On cellular retinoic acid binding protein 2, the surface covered by this nanobody was a helical stretch rich in greasy side chains, bordered by loops and strands carrying charged ones. All the structures and outcomes here were computed with a structure prediction model, not measured, and real binding may differ.

The target's sequence: MPNFSGNWKMKHSENFEELLKALGVNVMLRKIAVAAASKPAVEIKQDGETFYIKTFTTVRTTEINFKIGEEFEEQTVDGRPCKSLAKWESENKMVCEQRLLKGEGPKTSWSREMTNDGELILTMTADDVVCTRIYVRE

The starting nanobody, numbered sequentially along its chain like the target: ELQLVESGGGLVQAGGSLTVSCAASGRTISTFHLGWSRQAPGKERELVAVIAVDGTTLYADTVKGRFTISRDNAKNTLYLQMNSLKPEDTAMYYCAAGSTRLLTPIYWGQGTQVTVSG

Here is the predicted structure of the unmutated complex.
Amino acid sequence: MPNFSGNWKMKHSENFEELLKALGVNVMLRKIAVAAASKPAVEIKQDGETFYIKTFTTVRTTEINFKIGEEFEEQTVDGRPCKSLAKWESENKMVCEQRLLKGEGPKTSWSREMTNDGELILTMTADDVVCTRIYVRE
Amino acid sequence: ELQLVESGGGLVQAGGSLTVSCAASGRTISTFHLGWSRQAPGKERELVAVIAVDGTTLYADTVKGRFTISRDNAKNTLYLQMNSLKPEDTAMYYCAAGSTRLLTPIYWGQGTQVTVSG
Repeated sequence: MPNFSGNWKMKHSENFEELLKALGVNVMLRKIAVAAASKPAVEIKQDGETFYIKTFTTVRTTEINFKIGEEFEEQTVDGRPCKSLAKWESENKMVCEQRLLKGEGPKTSWSREMTNDGELILTMTADDVVCTRIYVRE
Repeated sequence: ELQLVESGGGLVQAGGSLTVSCAASGRTISTFHLGWSRQAPGKERELVAVIAVDGTTLYADTVKGRFTISRDNAKNTLYLQMNSLKPEDTAMYYCAAGSTRLLTPIYWGQGTQVTVSG
């Protein structure tokens, strides 16, 4: 199994503003978030099936801790509290389904996949809209 | 509750300058992303300038180099300095405040009219 641990920097981002629009984020906040995403960094620590993921942007820092197969609390991309459950889809890819703790909204999920070249692919989904980000180790 | 009141609009000649202000009350602006939008008759509201909580500024291409957004947290006031004004800058100008959380609604002021003649 690949080890996701490392400090990662984003080399490519596709559809992030479209994802935020699908989530109902207004144009002012979308423009700020896209500008902040121009230099995001990610720190991952993996110990077996247990993950710590810290994401840095100019406007906020988020941290999640989880174990594969066990529900955990986090926030959707647009900041709504949710229950998440990450599972291996293959030895190189985990997928995470999310459900909101309160209310209704677009269906959200994410996946993280390690490529054979050692790149990290993050996919974030809101209904039919898919945002793809590619990271490389620093 | 955050309330926003714009002022400083008026009639100005093409090529001239004008500063519009947005006074905030009820809450401090220091924790908000702030911005200016405008709406000309028959057109959709257009985002003009944004200043993020961390001081990062963003401008629409149509105003880059001519407009400057700033804020004074001590006076709880947002500003838009508009230079080299053109007739197409004629619009109602609205200030806006958004929380750093993406879910929260935007607070809007009532607007101040800027009319550029000539």

At the outset, the binder's His33, Leu47, Val50, Ala52, Leu58 and Ala96 lay against the target helix running through Met28, Leu29, Lys31, Ile32 and Ala35. The binder's third hypervariable loop, CDR3, also reached the target's Asn26, Asp78 and Arg80. Each step made one or more swaps in the best design so far, called the reference.

Carrying leucine in place of Gly35, the nanobody was predicted to bind more weakly than the reference. This CDR1 glycine had only grazed the target's Met28, and with leucine the model found no reliable pose. There may have been too little room for a side chain, and glycine stayed.

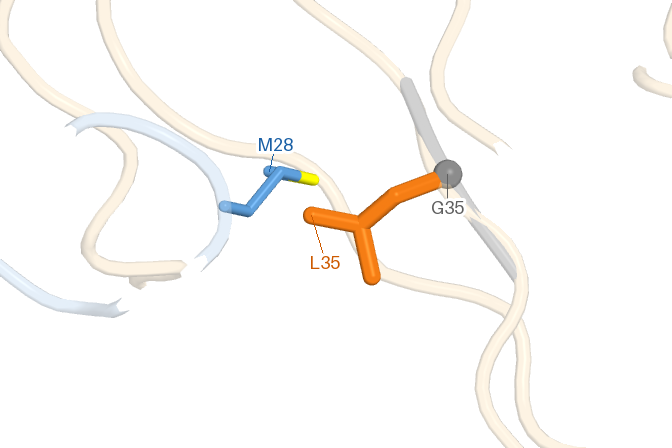
Leucine in place of Gly35, laid onto the earlier pose near target Met28, with the old residue gray, the new one orange and the target's residues blue. In every panel, a dashed line is a polar contact in that particular model; the description keeps to bonds found in a majority of the models.

Next came tryptophan in place of Gly98, and against the reference this variant was computed to bind more weakly. The glycine, in CDR3, had also brushed target Met28. Exchanging the smallest residue for the largest left the docking uncertain, perhaps through crowding, and the swap was dropped.

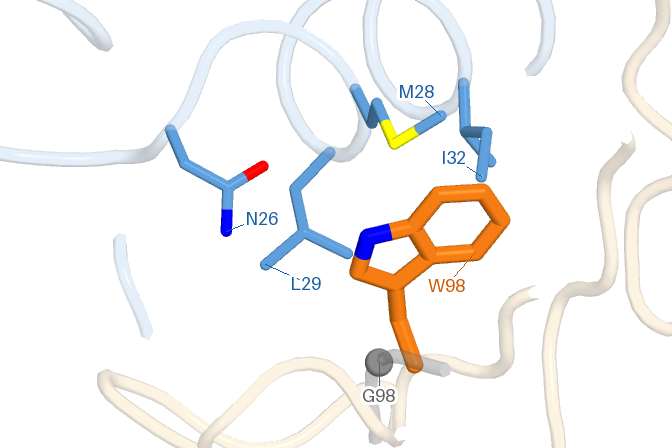
Tryptophan in place of Gly98, with target Asn26, Met28, Leu29 and Ile32.

If glutamate were put in place of Arg101, the model suggested, binding would improve. The CDR3 arginine had made glancing contact with target Leu29, while glutamate had no consistent partner, so contacts did not explain the gain. Removing a positive charge may have suited a surface bearing the target's Arg60 and Arg80. This variant became the reference.

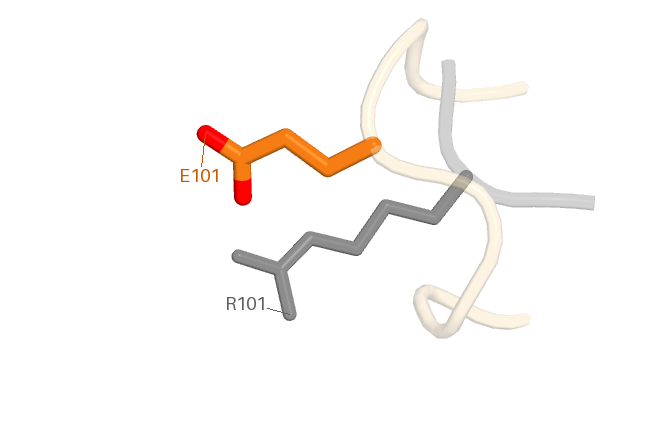
Glutamate in place of Arg101, with no target residue close enough to be drawn.

What valine in place of Ile106 produced was essentially unaltered predicted binding. Both branched side chains rested against target Asn26 from the end of CDR3, so isoleucine's extra carbon apparently mattered little. The reference kept isoleucine.

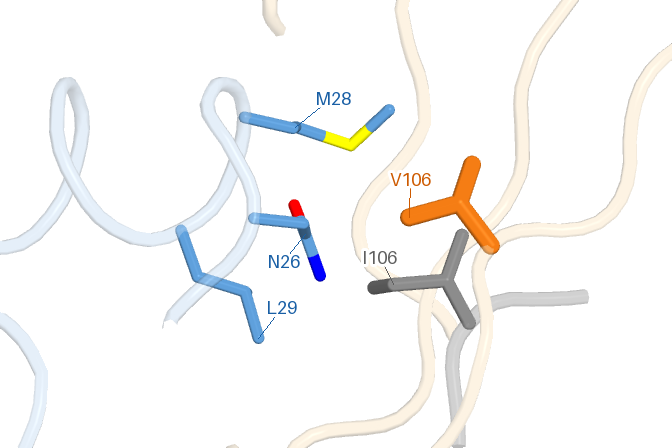
Valine in place of Ile106, with target Asn26, Met28 and Leu29.

The binder bearing phenylalanine in place of Val50 was modelled as engaging the target far less tightly than the reference. Valine, in CDR2, had nestled against target Met28 and Ile32, whereas the variant could not be placed with confidence. Both side chains are hydrophobic, which pointed to size or shape as the problem. Valine stayed.

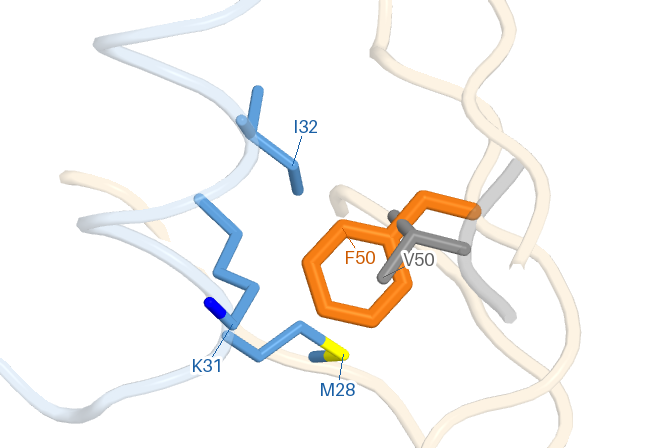
Phenylalanine in place of Val50, with target Met28, Lys31 and Ile32.

With phenylalanine in place of His33 and leucine in place of Thr100, predicted binding went down. The CDR1 histidine had leaned on target Leu29 and Ile32, while the CDR3 threonine had no regular contact. No dependable pose emerged to show which swap was responsible, and the pair was discarded.

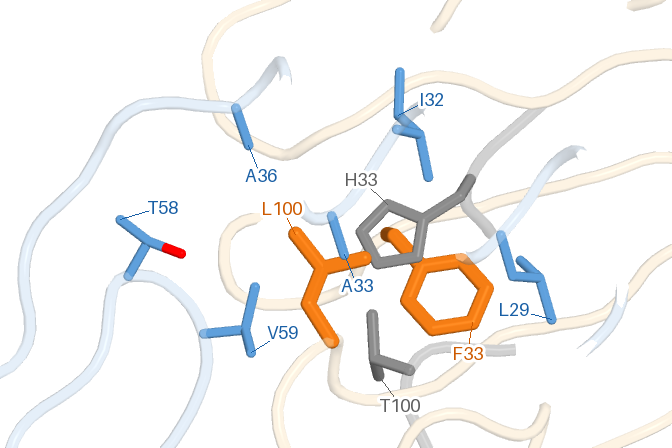
Phenylalanine in place of His33 and leucine in place of Thr100, with target Leu29, Ile32, Ala33 and Val59.

Carrying isoleucine in place of Leu58 and glutamine in place of Ile106, the design was expected to be a weaker binder than the reference. Leu58, in CDR2, had covered target Lys31, Ile32 and Ala35, and the binder's Ile106 had met target Asn26. The variant's placement was uncertain. Either the altered branching or the added polarity could have spoiled the fit, and neither swap was kept.

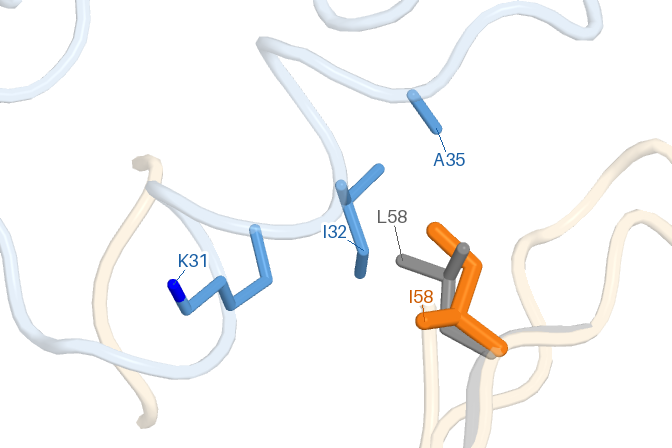
Isoleucine in place of Leu58, laid onto the earlier pose beside target Lys31, Ile32 and Ala35.

Then came lysine in place of Pro105, and versus the reference this variant was predicted to bind far more tightly. Neither residue held a contact with the target, but the pose shifted. The binder's His33 now met target Val59 and hydrogen-bonded to its backbone, and its Ala52 picked up packing against target Ile32. Meanwhile, binder Leu102 let go of target Asp78, and binder Leu103 of target Arg80. Proline restricts the backbone, so replacing it may have let CDR3 settle differently. This became the reference.

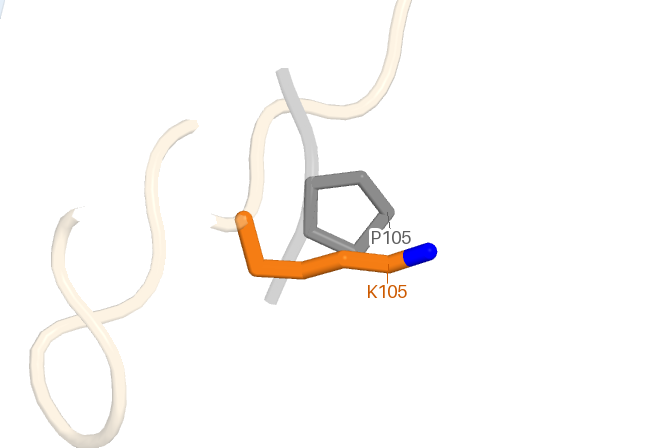
Lysine in place of Pro105, with no target residue near enough to be shown.

If tyrosines stood in place of Ala96, Thr100 and Leu103, binding would be badly compromised, according to the model. In the reference, Ala96 sat against target Met28, and Thr100 skimmed target Val59 and Arg60. The binder's Leu103 lay among target Val25, Leu29, Val59, Arg60 and Asp78, sharing a backbone hydrogen bond with the last. The variant had no convincing pose, possibly because CDR3 could not fit so many rings, and it was set aside.

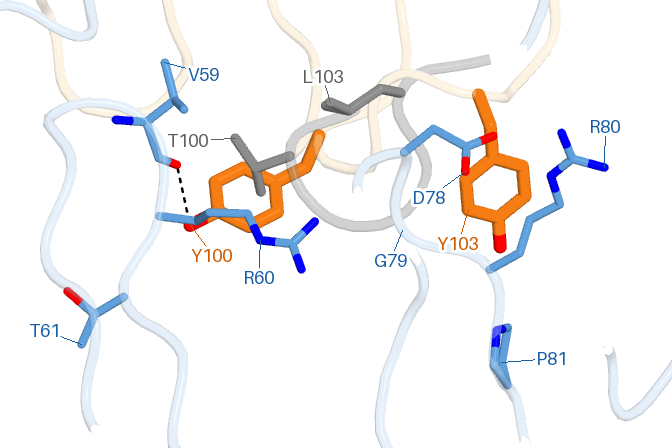
Tyrosines in place of Leu103 and Thr100, with target Val59, Arg60, Asp78 and Arg80.

What lysine in place of Leu34 and tyrosine in place of Gly35 produced was weaker computed binding. Both original CDR1 residues had been at the fringe of target Met28. The lysine found no lasting partner, while the tyrosine rested on target Asn26 and hydrogen-bonded to it. But the binder's His33, Ala96 and Thr104 lost their packing against target Ile32, Met28 and Val25, respectively. Those losses probably outweighed the new bond, and the reference stood.

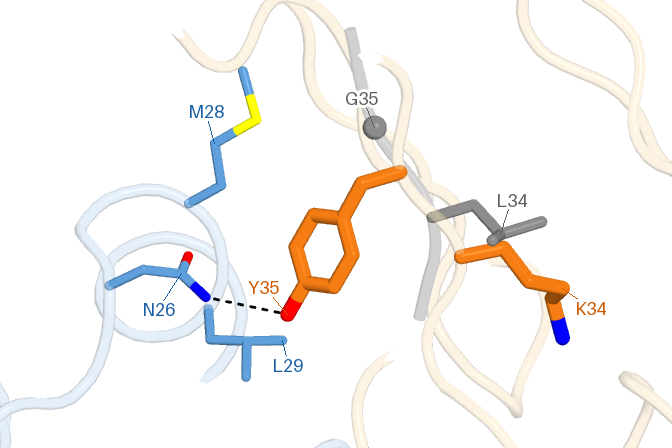
Tyrosine in place of Gly35 and lysine in place of Leu34, with target Asn26, Met28 and Leu29.

The binder bearing glutamine in place of Thr104 was predicted to engage the target about as tightly as the reference. The CDR3 threonine had lain against target Gly24 and Val25, whereas the longer glutamine hydrogen-bonded to target Asp78 and the backbone of target Leu23. It looked like an even trade, plausibly because polar groups must give up water to bond with each other. Threonine was retained.

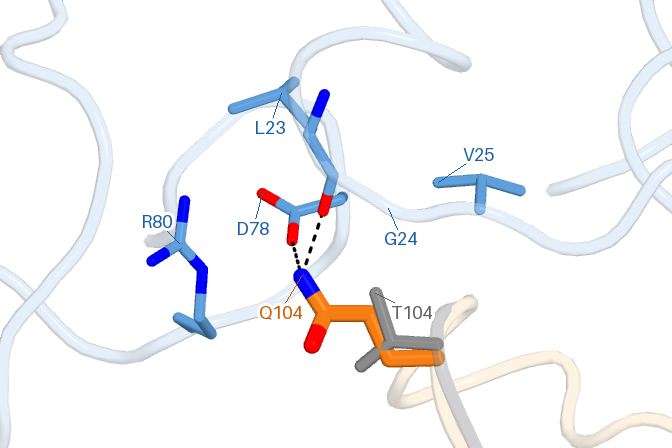
Glutamine in place of Thr104, with target Leu23, Gly24, Val25 and Asp78.

With glutamate in place of Gly35 and valine in place of Ala96, modelled binding went down sharply. The two positions traded roles at target Met28: glutamate pressed against it where glycine had hardly reached, and valine only grazed it where alanine had fitted closely. A carboxylate is a poor neighbour for a greasy methionine, though this step did not separate that cost from the valine's. Both swaps were dropped.

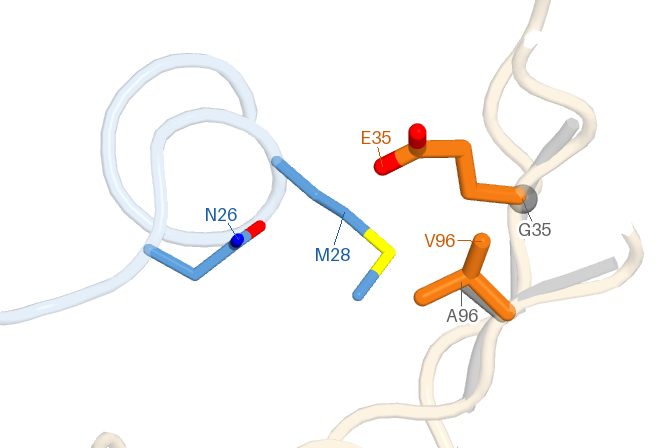
Glutamate in place of Gly35 and valine in place of Ala96, with target Asn26 and Met28.

Carrying methionine in place of Ala52, threonine in place of Ser99 and methionine in place of Leu103, the nanobody was expected to be a stronger binder than the reference. In CDR2, Met52 kept alanine's contact with target Ile32, and in CDR3, Thr99 touched target Leu29 as lightly as serine had. The binder's Met103 gave up target Val59 and Arg60 but held on to Val25, Leu29 and Asp78, backbone hydrogen bond included.

Elsewhere, binder Thr100 settled against target Val59 and bonded to its backbone, and binder Leu102 reached target Arg80. The binder's His33 lost target Leu29 and its own bond to Val59, while binder Leu58 left target Ile32. Flexible methionines may have eased this rearrangement, but no single swap could be credited. All three entered the reference.

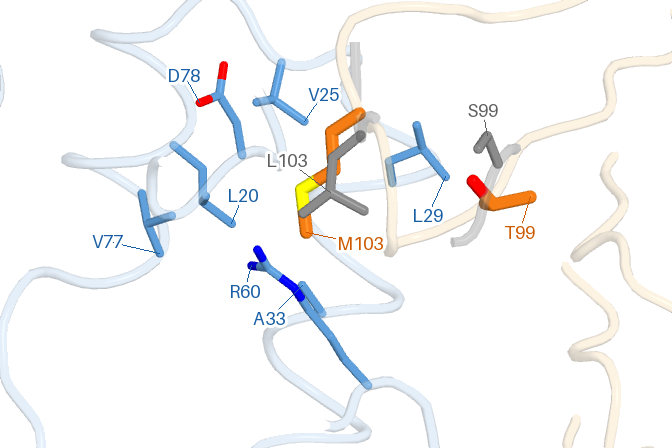
Methionine in place of Leu103 and threonine in place of Ser99, with target Val25, Leu29, Arg60 and Asp78.

The next variant had isoleucine in place of Thr99 and phenylalanine in place of Thr104, and beside the reference it was computed to bind far more weakly. Position 99 still just skimmed target Leu29. Threonine at 104 had by now been resting on target Arg80, whereas phenylalanine lay against target Leu20, Val25 and Asp78, with a backbone hydrogen bond to Asp78. However, binder His33 lost target Val59, and binder Leu102 lost target Gly79 and Arg80. The loop may have been pulled out of position, and the pair was rejected.

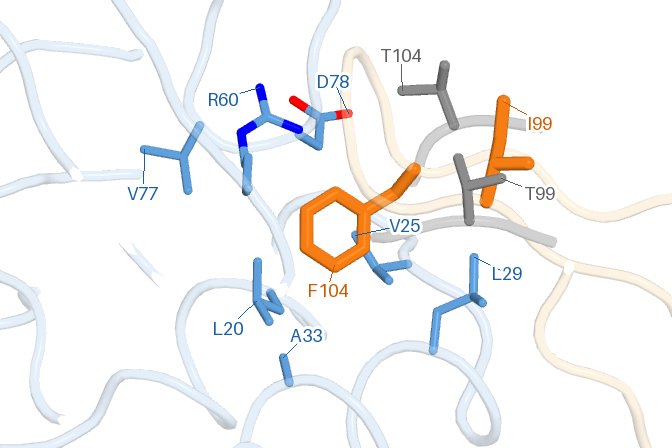
Phenylalanine in place of Thr104 and isoleucine in place of Thr99, with the old binder laid onto the new pose near target Leu20, Val25, Leu29 and Asp78.

If leucine were put in place of Thr100 and asparagine in place of Leu102, the prediction ran, binding would improve. Leucine exchanged threonine's hold on target Val59 for the helix residues Ile32 and Ala33, and its backbone hydrogen-bonded to target Arg60. Asparagine gave up the old contacts with target Gly79 and Arg80 and merely brushed Asp78. Moving hydrophobic bulk from the polar border to the greasy helix was a plausible reason for the gain. Leucine at 100 had earlier lost alongside phenylalanine at 33, so its company or the intervening changes seemed to matter. Both swaps joined the reference.

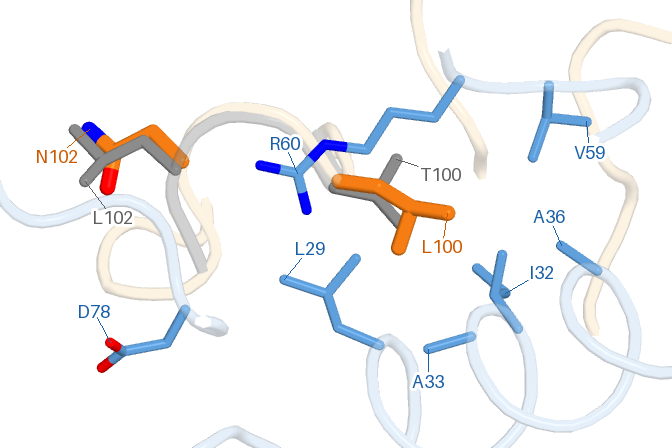
Leucine in place of Thr100 and asparagine in place of Leu102, with target Ile32, Ala33, Val59, Arg60 and Asp78.

What aspartate in place of Glu101 and tyrosine in place of Thr104 produced was weaker predicted binding. Glutamate had hovered by target Val59, Arg60, Gln75 and Gly79, while the shorter aspartate made a salt bridge with Arg60. Tyrosine kept threonine's contact with target Arg80 and added Gly79. The binder's Leu100 gained target Val59 and its Ile106 gained target Met28, but both Met103 and Ile106 came away from target Leu29. Uncovering that leucine may have cost more than the salt bridge returned, and the reference was unchanged.

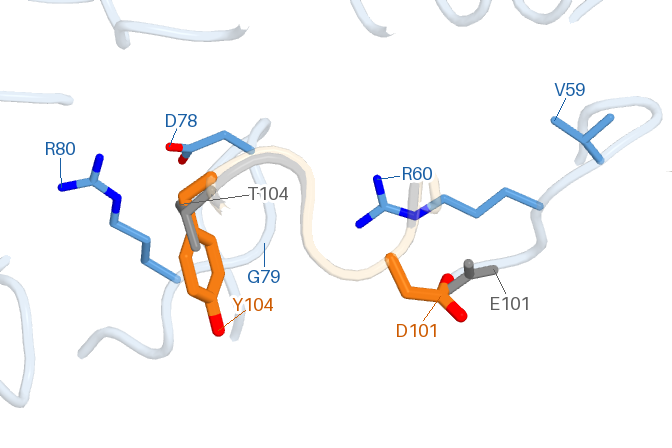
Aspartate in place of Glu101 and tyrosine in place of Thr104, with target Val59, Arg60, Gly79 and Arg80.

With arginine in place of His33, threonine in place of Leu100 and tyrosine in place of Ile106, expected binding fell steeply. The outgoing residues had together covered target Asn26, Leu29, Ile32 and Ala33, and the model could not settle on a pose for the variant. Adding charge, polarity and bulk around the helix probably disrupted that cover, though the blame could not be divided. None of these swaps was kept.

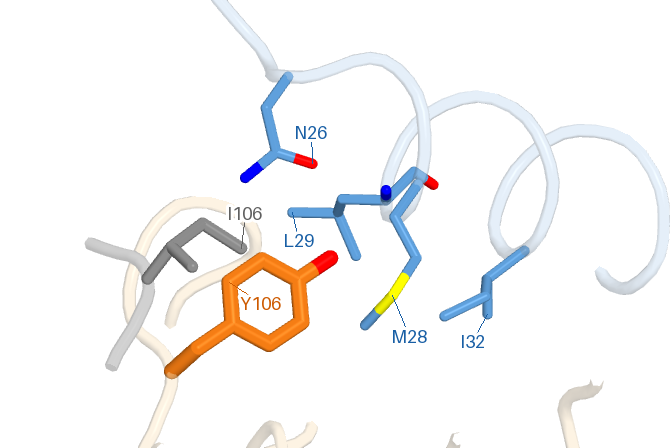
Tyrosine in place of Ile106, with target Asn26, Met28, Leu29 and Ile32.

The best design overall carried Met52, Thr99, Leu100, Glu101, Asn102, Met103 and Lys105. It had a confidently modelled interface and was predicted to bind far better than the starting nanobody.

Its sequence: ELQLVESGGGLVQAGGSLTVSCAASGRTISTFHLGWSRQAPGKERELVAVIMVDGTTLYADTVKGRFTISRDNAKNTLYLQMNSLKPEDTAMYYCAAGTLENMTKIYWGQGTQVTVSG

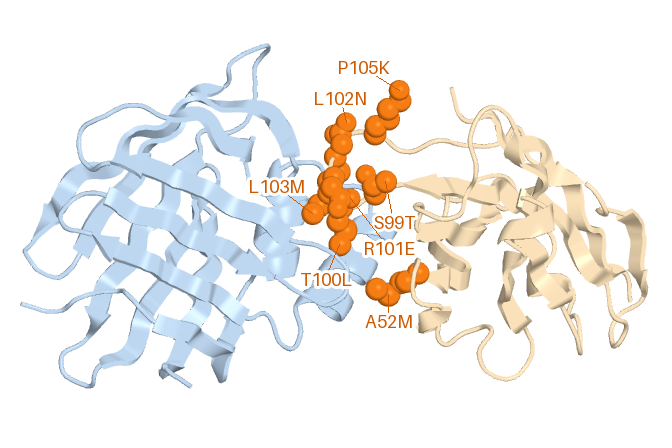
The whole final complex, with the target pale blue, the binder pale orange and the side chains that differ from the start as orange spheres.

For this target, the predictions favored covering the helix with mostly aliphatic side chains of modest size. The binder's His33, Val50, Met52 and Leu100 surrounded target Ile32, its Leu47 and Ala96 met target Met28, and its Leu47 and Leu58 lay along target Lys31. Binder Met103 and Ile106 covered target Leu29, and valine had served about as well at 106 in an earlier design. At the polar border, the backbones of binder residues 100 and 103 hydrogen-bonded to target Arg60 and Asp78, while a small threonine at 104 rested on target Arg80. The two swaps that helped on their own, glutamate at 101 and lysine at 105, did so without steady contacts, suggesting that CDR3's charge and freedom of shape also counted.

The predictions disfavored enlarging the binder's Gly35 or Gly98 near target Met28, and variants that enlarged Ala96 alongside other swaps fared badly too. Every variant that introduced phenylalanine, tyrosine or tryptophan lost ground, though only at positions 50 and 98 was the ring tested alone. Above all, they favored keeping the target's Met28, Leu29 and Ile32 snugly covered over gaining a hydrogen bond or salt bridge at the edge.